Interviewer: The target is cytochrome c from Cytophagaceae.

Target sequence: MKTISKFIMTVALGVAAFGFEAKAEDFPADIKPLMQKYTCFACHKVDARLVGPAYKDVAKKKYSVDKIVALIAKPQPSNWPGYPPMAPMTNVPKEDAVKLAKYIISLK

Starting nanobody, numbered sequentially: QVQLQESGGGLVQPGGSLRLSCAASGDFSSSNVVGWYRQAPGHQRELVAVKPSERYIFYTESVKGRFTISRDNARKMVYLQMNSLKPEDTAVYYCNALKLLPGTSRSDAVDYWGQGTQVTVSS

Here is the predicted structure of the unmutated complex.
Amino acid sequence: MKTISKFIMTVALGVAAFGFEAKAEDFPADIKPLMQKYTCFACHKVDARLVGPAYKDVAKKKYSVDKIVALIAKPQPSNWPGYPPMAPMTNVPKEDAVKLAKYIISLK
Amino acid sequence: QVQLQESGGGLVQPGGSLRLSCAASGDFSSSNVVGWYRQAPGHQRELVAVKPSERYIFYTESVKGRFTISRDNARKMVYLQMNSLKPEDTAVYYCNALKLLPGTSRSDAVDYWGQGTQVTVSS
């Protein structure tokens, strides 16, 4: 229960000045930096809901790569009733969006 | 249950500042994800800022560097500091708290919304 140094644990910890550590995600080496760069972890987890749907639930929609690329730039909140609207991510270049989309659709 | 009440809206000149407050009551805790959304006339509600933890914060691009979300868990308060306000920021601003349900790898959660507070930036 003492110091937590580098990673988000899954439980709420004491109010000490240490930060809430991110749980390490099992991402491919080329995907983790993109998820960090575009702040995807603020709203998404792989296995569970946060603000937005779990990426595994997105994969279950069976979207094409092109569809996910389009939805990153112009989200359609009606696809996810009961979730707050996602902000358009127009700052994600198409090349990076394609890599992210291929990863997302690969999830089971 | 969680109840949210916003305050601090008003009329301000371009370049000015406002601080929105959101008082939470009921079963509000540090485990709730907090956020601010806004809705301008003729537009759908849009995300402004969301703070899922002490470390992670997201801001929509149009407000980055100008707005700051924060919270005070002891007082059950959520804040939005808005600086360098522009006419495009005119909207009703809504406080949001999200309660994730235990064991959910599914879409199970409860959103709580305040009534909104009007922010008007004169043109």
């Amino acid at each position: 229960m003492k110091t937590i140094s580098k990673f988000i644990m899954t439980v709420a910890l004491g109010v000490a000045a240490f930060g809430f550590e991110a749980k390490a995600e099992d991402f491919p080496a080329d995907i983790k930096p993109l998820m960090q760069k575009y702040t995807c972890f603020a709203c998404h987890k792989v296995d569970a809901r946060l603000v937005g749907p779990a990426y595994k639930d997105v994969a279950k929609k069976k979207y094409s790569v092109d569809k996910i690329v389009a939805l990153i730039a112009k989200p359609q909140p009606s696809n996810w009733p009961g979730y707050p609207p996602m902000a358009p991510m127009t700052n994600v270049p198409k090349e990076d969006a394609v890599k992210l989309a291929k990863y997302i659709i690969s999830l089971k | 249950q969680v109840q949210l009440q916003e305050s601090g809206g008003g009329l301000v000149q371009p370049g000015g500042s406002l601080r929105l407050s959101c008082a939470a009551s009921g079963d509000f805790s540090s485990s709730n994800v907090v956020g601010w959304y806004r809705q301008a006339p003729g537009h759908q509600r849009e995300l402004v800022a969301v703070k899922p933890s002490e470390r992670y914060i997201f801001y929509t691009e149009s407000v980055k560097g100008r707005f700051t979300i924060s919270r005070d868990n002891a007082r059950k308060m959520v804040y939005l500091q808005m600086n360098s306000l522009k006419p495009e920021d005119t909207a009703v601003y809504y406080c949001n708290a999200l309660k994730l349900l235990p064991g959910t790898s599914r879409s199970d959660a409860v959103d709580y919304w305040g009534q909104g507070t009007q922010v008007t930036v004169s043109s």

Designer: All structures and binding changes here are computed predictions, and none is a measurement.

Interviewer: Does L100F in the binder damage binding?

Designer: It does; predicted binding suffers. The binder's Leu100, in CDR3, rests against the target's Leu50. With phenylalanine there, the candidate has no reliable docked position. The rigid ring may fit poorly where a leucine sits comfortably.

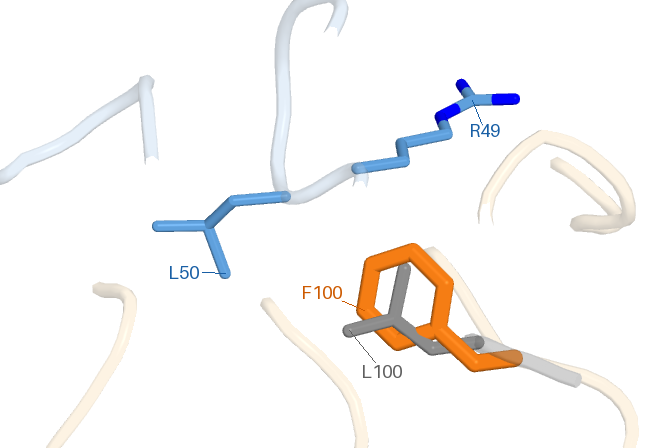
L100F overlaid on the baseline pose near target Arg49 and Leu50, with the old side chain gray, the new one orange and target residues blue. The close-ups each come from a single predicted structure, whose polar contacts are dashed; the text goes by what most predictions agree on, which may be fewer bonds.

Interviewer: Could R106Y boost affinity for the target?

Designer: No, it is predicted to weaken binding. Arg106 in the binder's CDR3 only grazes the target's Arg49, Asp57 and Tyr83, and the tyrosine version cannot be placed with confidence. Losing a positive charge near Asp57 may matter, though such faint contacts explain little.

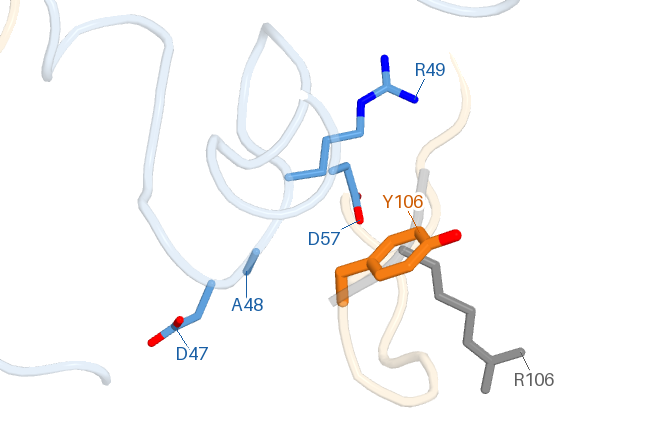
R106Y overlaid on the baseline pose, with target Asp47, Ala48, Arg49 and Asp57.

Interviewer: If V33M were made, would binding suffer?

Designer: Yes, it is expected to. The binder's Val33, in CDR1, lightly brushes the target's Leu50 and Val51. Methionine could in principle reach further over that hydrophobic patch, but the docking becomes uncertain, perhaps because there is little spare room.

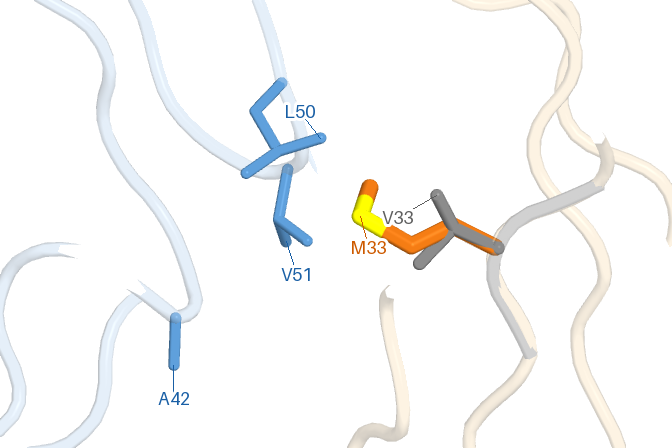
V33M overlaid on the baseline pose, with target Ala42, Leu50 and Val51.

Interviewer: What's the verdict on R106W?

Designer: Unfavorable: weaker predicted binding. The binder gives up arginine's faint contacts, and no dependable arrangement emerges with tryptophan. As with tyrosine, a neutral aromatic ring seems a poor substitute for a flexible, charged side chain here.

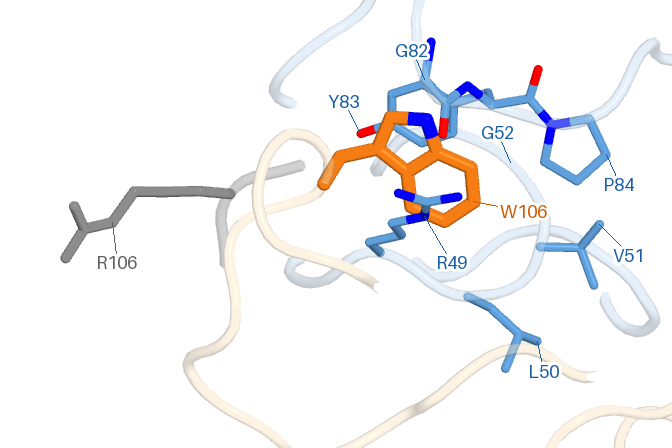
R106W overlaid on the baseline pose, with target residues including Arg49, Leu50, Tyr83 and Pro84.

Interviewer: Does F58I harm binding?

Designer: It does, in the prediction. Phe58 in the binder's CDR2 lies against the target's Ala87 and Met89, while isoleucine leaves the complex poorly defined. A shorter, branched side chain probably cannot cover that surface as the flat ring does.

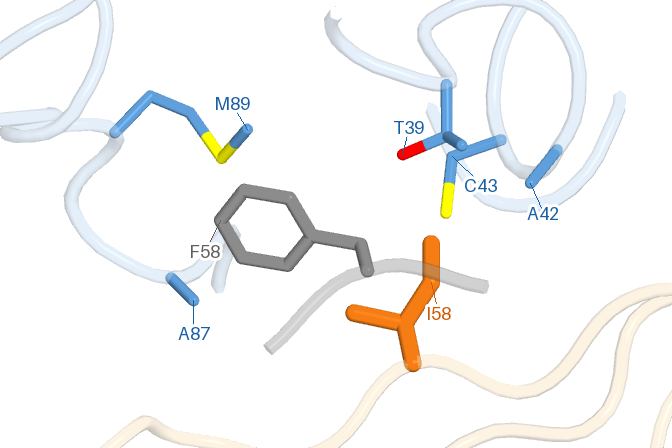
F58I, with target residues including Ala42, Ala87 and Met89.

Interviewer: Could F58Y strengthen binding?

Designer: No, modelled binding falls. Tyrosine keeps the ring, yet the binder has no convincing placement. The added hydroxyl may be awkward to accommodate near the target's nonpolar Ala87 and Met89. Both substitutions suggest a specific fit for phenylalanine.

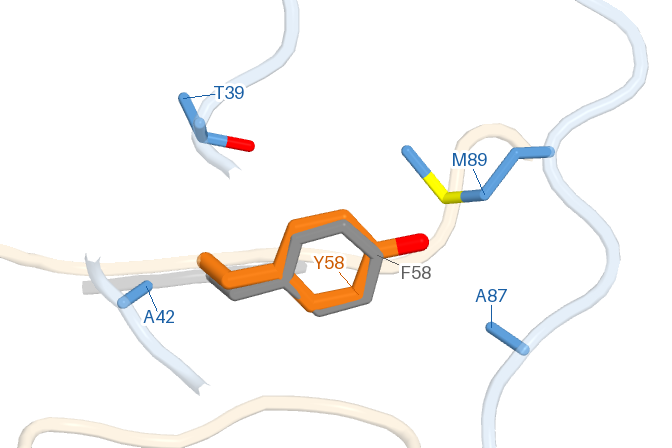
F58Y, with target Thr39, Ala42, Ala87 and Met89.

Interviewer: Would binding suffer with P52R?

Designer: No, predicted binding improves greatly, and this candidate becomes the baseline. Pro52 in the binder's CDR2 touches just the target's Ala42. Arginine keeps that contact, reaches Leu50 and hydrogen bonds to the backbone of Phe41. Its long stem and polar tip plausibly anchor the loop, despite the like charge of the target's Lys45 nearby.

Contacts appear elsewhere too. The binder's Val50 meets target Cys43, its Leu98 meets target Leu50, and its Asp111 forms a salt bridge with target Arg49. The benefit may therefore come partly from the whole interface settling.

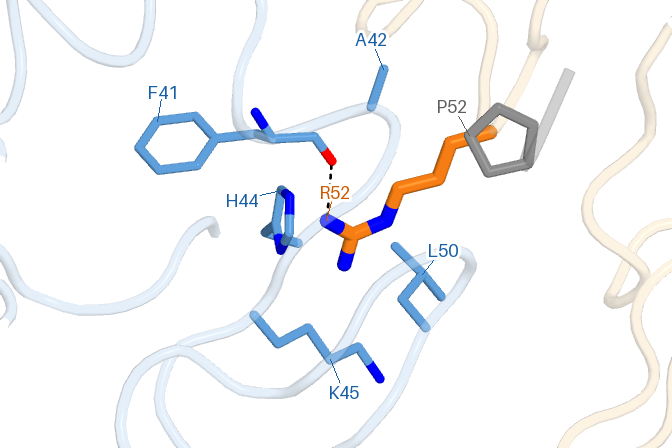
P52R, with target Phe41, Ala42, His44, Lys45 and Leu50.

Interviewer: How does S53N fare?

Designer: Indifferent: no real change in predicted binding. Neither serine nor asparagine at this CDR2 position makes lasting contact with the target, which likely explains why the swap matters so little. The baseline keeps Ser53.

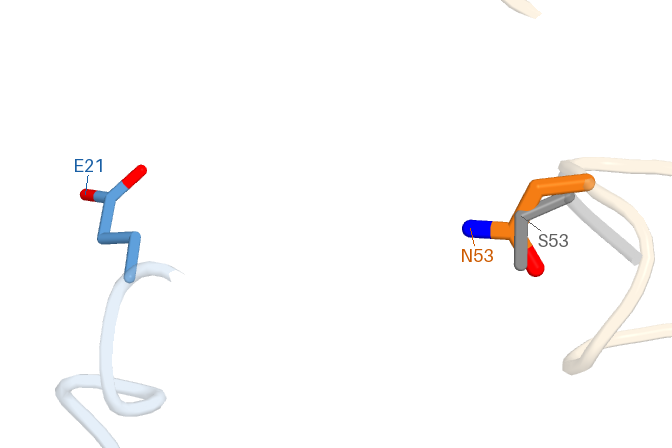
S53N, with target Glu21.

Interviewer: Does D111L damage binding?

Designer: It doesn't; predicted binding improves, and the substitution joins P52R in the baseline. Asp111 in the binder's CDR3 pairs with the target's Arg49 and sits against Pro84. Leucine loses the salt bridge but keeps the proline contact. A nonpolar side chain probably suits that ring better, and an exposed salt bridge can be worth little, since both charges must shed water to form it.

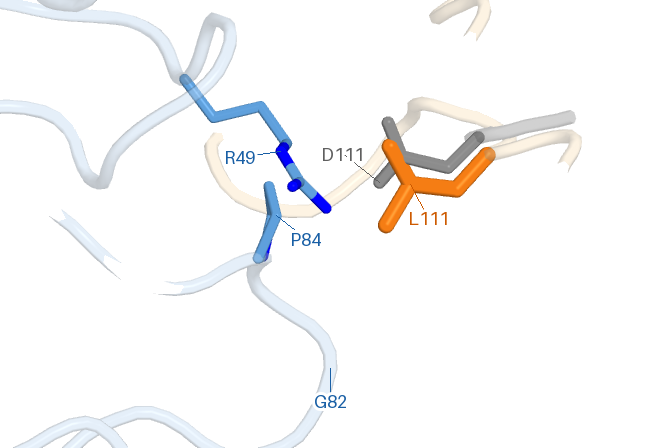
D111L, with target Arg49, Gly82 and Pro84.

Interviewer: Could L98D raise affinity?

Designer: No, predicted binding drops sharply. Leu98 in the binder's CDR3 nestles against the target's Leu50 and Val51, whereas aspartate hardly reaches them. The likely cost is lost hydrophobic packing, along with a charge placed against a surface that cannot pair with it.

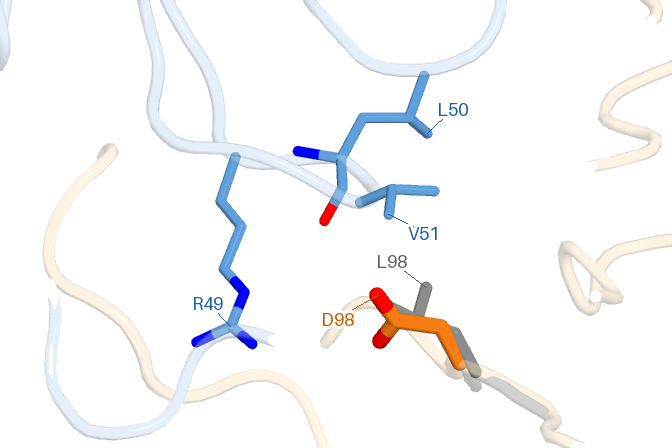
L98D, with target Arg49, Leu50 and Val51.

Interviewer: If R106L were made, would binding weaken?

Designer: Yes, according to the prediction. In the current baseline, the binder's Arg106 forms a salt bridge with the target's Asp57, although target Lys60 is close by. Leucine instead touches the target's Ala48, and its backbone hydrogen bonds to that of Arg49. These contacts apparently do not replace what arginine offers, so each salt bridge needs judging in its own setting.

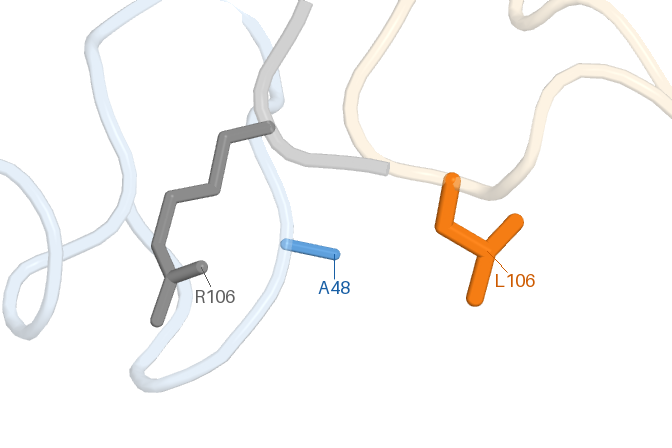
R106L beside target Ala48, with the baseline binder overlaid on the new pose.

Interviewer: What's the verdict on R52W?

Designer: Unfavorable: far weaker predicted binding. The binder's Arg52 combines packing on the target's Ala42 and Leu50 with a hydrogen bond to the Phe41 backbone. Tryptophan yields no trustworthy complex. Its broad, stiff ring probably cannot follow arginine's path to that backbone.

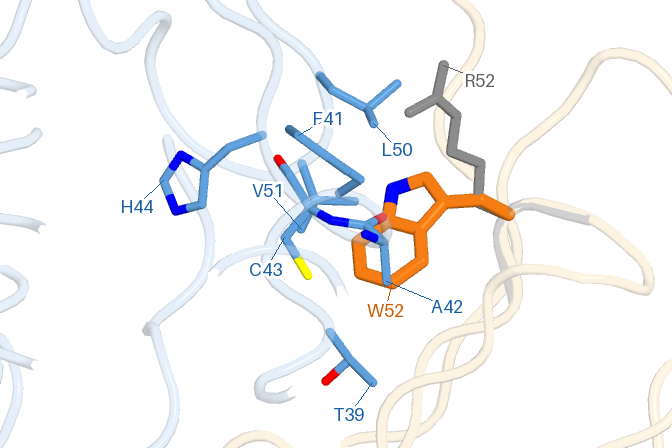
R52W overlaid on the baseline pose, with target residues including Phe41, Ala42 and Leu50.

Interviewer: Does L100Q hurt binding?

Designer: It doesn't; predicted binding is about level. Like leucine, the binder's glutamine leans on the target's Leu50, and it adds hydrogen bonds to Lys45 and the backbone of Arg49. The binder's Arg106 also picks up contact with target Asp47. The new bonds may only repay the cost of taking a polar group out of water. The baseline keeps Leu100.

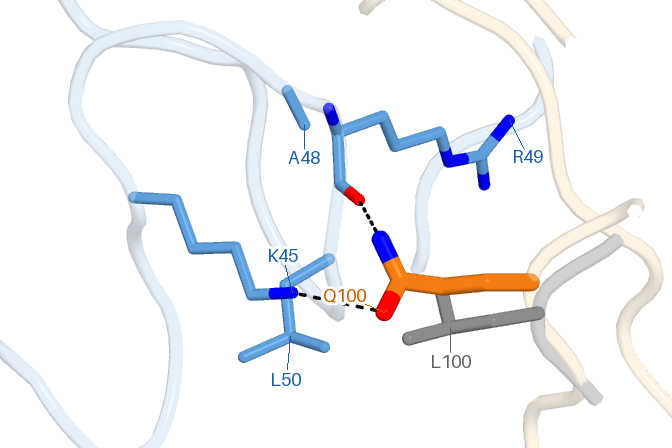
L100Q, with target Lys45, Ala48, Arg49 and Leu50.

Interviewer: Could R52F boost binding?

Designer: No, a large loss is predicted, and the binder's placement becomes doubtful. Phenylalanine removes the charge beside the target's Lys45, but its side chain cannot hydrogen bond to the Phe41 backbone. Taken with tryptophan, this suggests that hydrophobic bulk is no replacement for arginine's reach and polar tip.

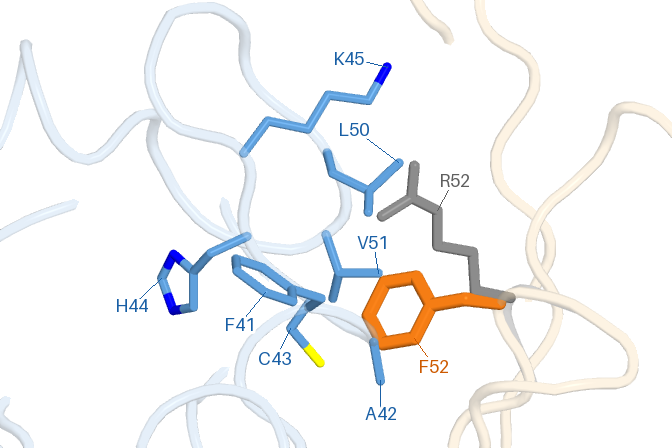
R52F overlaid on the baseline pose, with target residues including Phe41, Ala42, Lys45 and Leu50.

Interviewer: Would binding suffer if R106W were made on the current baseline?

Designer: Yes, predicted binding suffers badly, and again no clear docking emerges. The binder's Arg106 now has a salt bridge with the target's Asp57 to lose, which may explain why the penalty is larger than in the starting design.

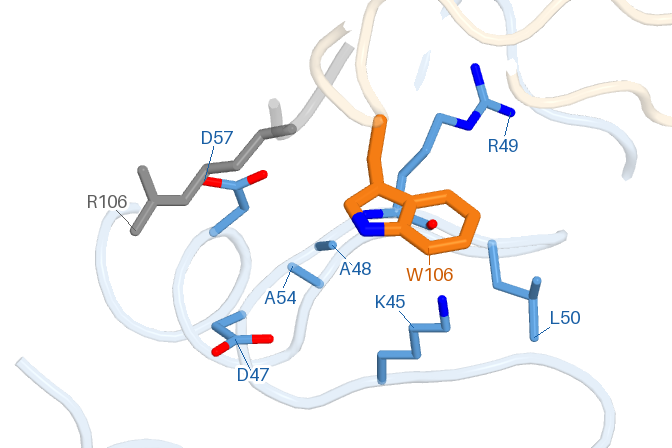
R106W overlaid on the baseline pose, with target residues including Asp47, Arg49 and Asp57.

Interviewer: What's the verdict on L100G?

Designer: Unfavorable: much weaker predicted binding. Glycine has no side chain to lay against the target's Leu50, and it keeps no steady contact with the target. It may also loosen the binder's CDR3. Since glutamine is tolerated and phenylalanine is not, the position seems to need a medium-sized side chain with some flexibility.

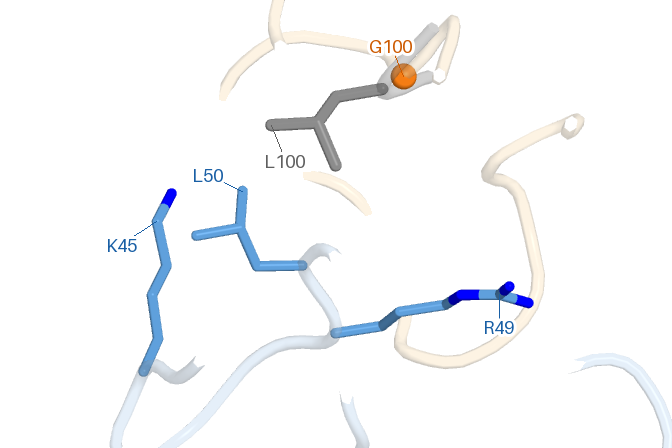
L100G, with target Lys45, Arg49 and Leu50.

Interviewer: Which design comes out best overall?

Designer: The one carrying P52R and D111L. It is predicted to bind far better than the starting nanobody, and its interface is modelled with confidence.

Final sequence: QVQLQESGGGLVQPGGSLRLSCAASGDFSSSNVVGWYRQAPGHQRELVAVKRSERYIFYTESVKGRFTISRDNARKMVYLQMNSLKPEDTAVYYCNALKLLPGTSRSDAVLYWGQGTQVTVSS

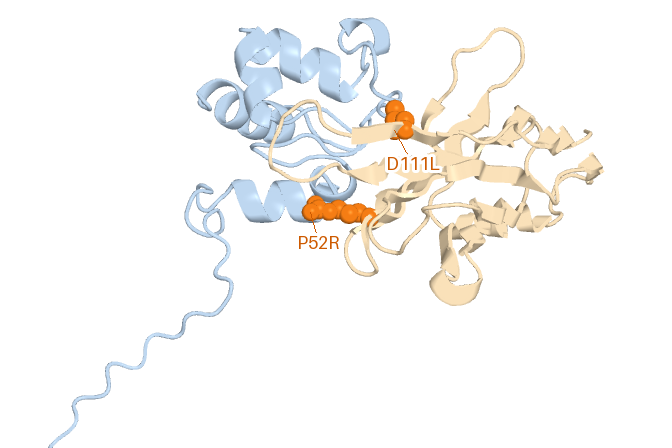
The whole final complex, with the target pale blue, the binder pale orange and the side chains that differ from the start as orange spheres.

Interviewer: What does this target want from a binder?

Designer: The predictions favor close nonpolar packing supported by well-placed arginines. The target's Leu50 and Val51 are covered by the binder's compact Val33 and hydrophobic Leu98, with Leu100 also on Leu50, where glutamine does about as well. Binder position 52 favors arginine, which reaches the target's Phe41 backbone, and so does position 106, opposite target Asp57.

The target's Ala87 and Met89 favor phenylalanine at binder position 58. Its Pro84 prefers leucine to aspartate at position 111, even at the cost of a salt bridge. The binder's framework adds Tyr37 and Trp113 on that proline, Leu47 on target Ala87 and Glu61 hydrogen bonded to target Asn91, though no candidate probes these.

The predictions argue against aromatic replacements at binder positions 52, 100 and 106, methionine at 33, isoleucine or tyrosine at 58, and leucine at 106. Around the target's Leu50 and Val51, they strongly disfavor giving up the binder's packing for aspartate at 98 or glycine at 100.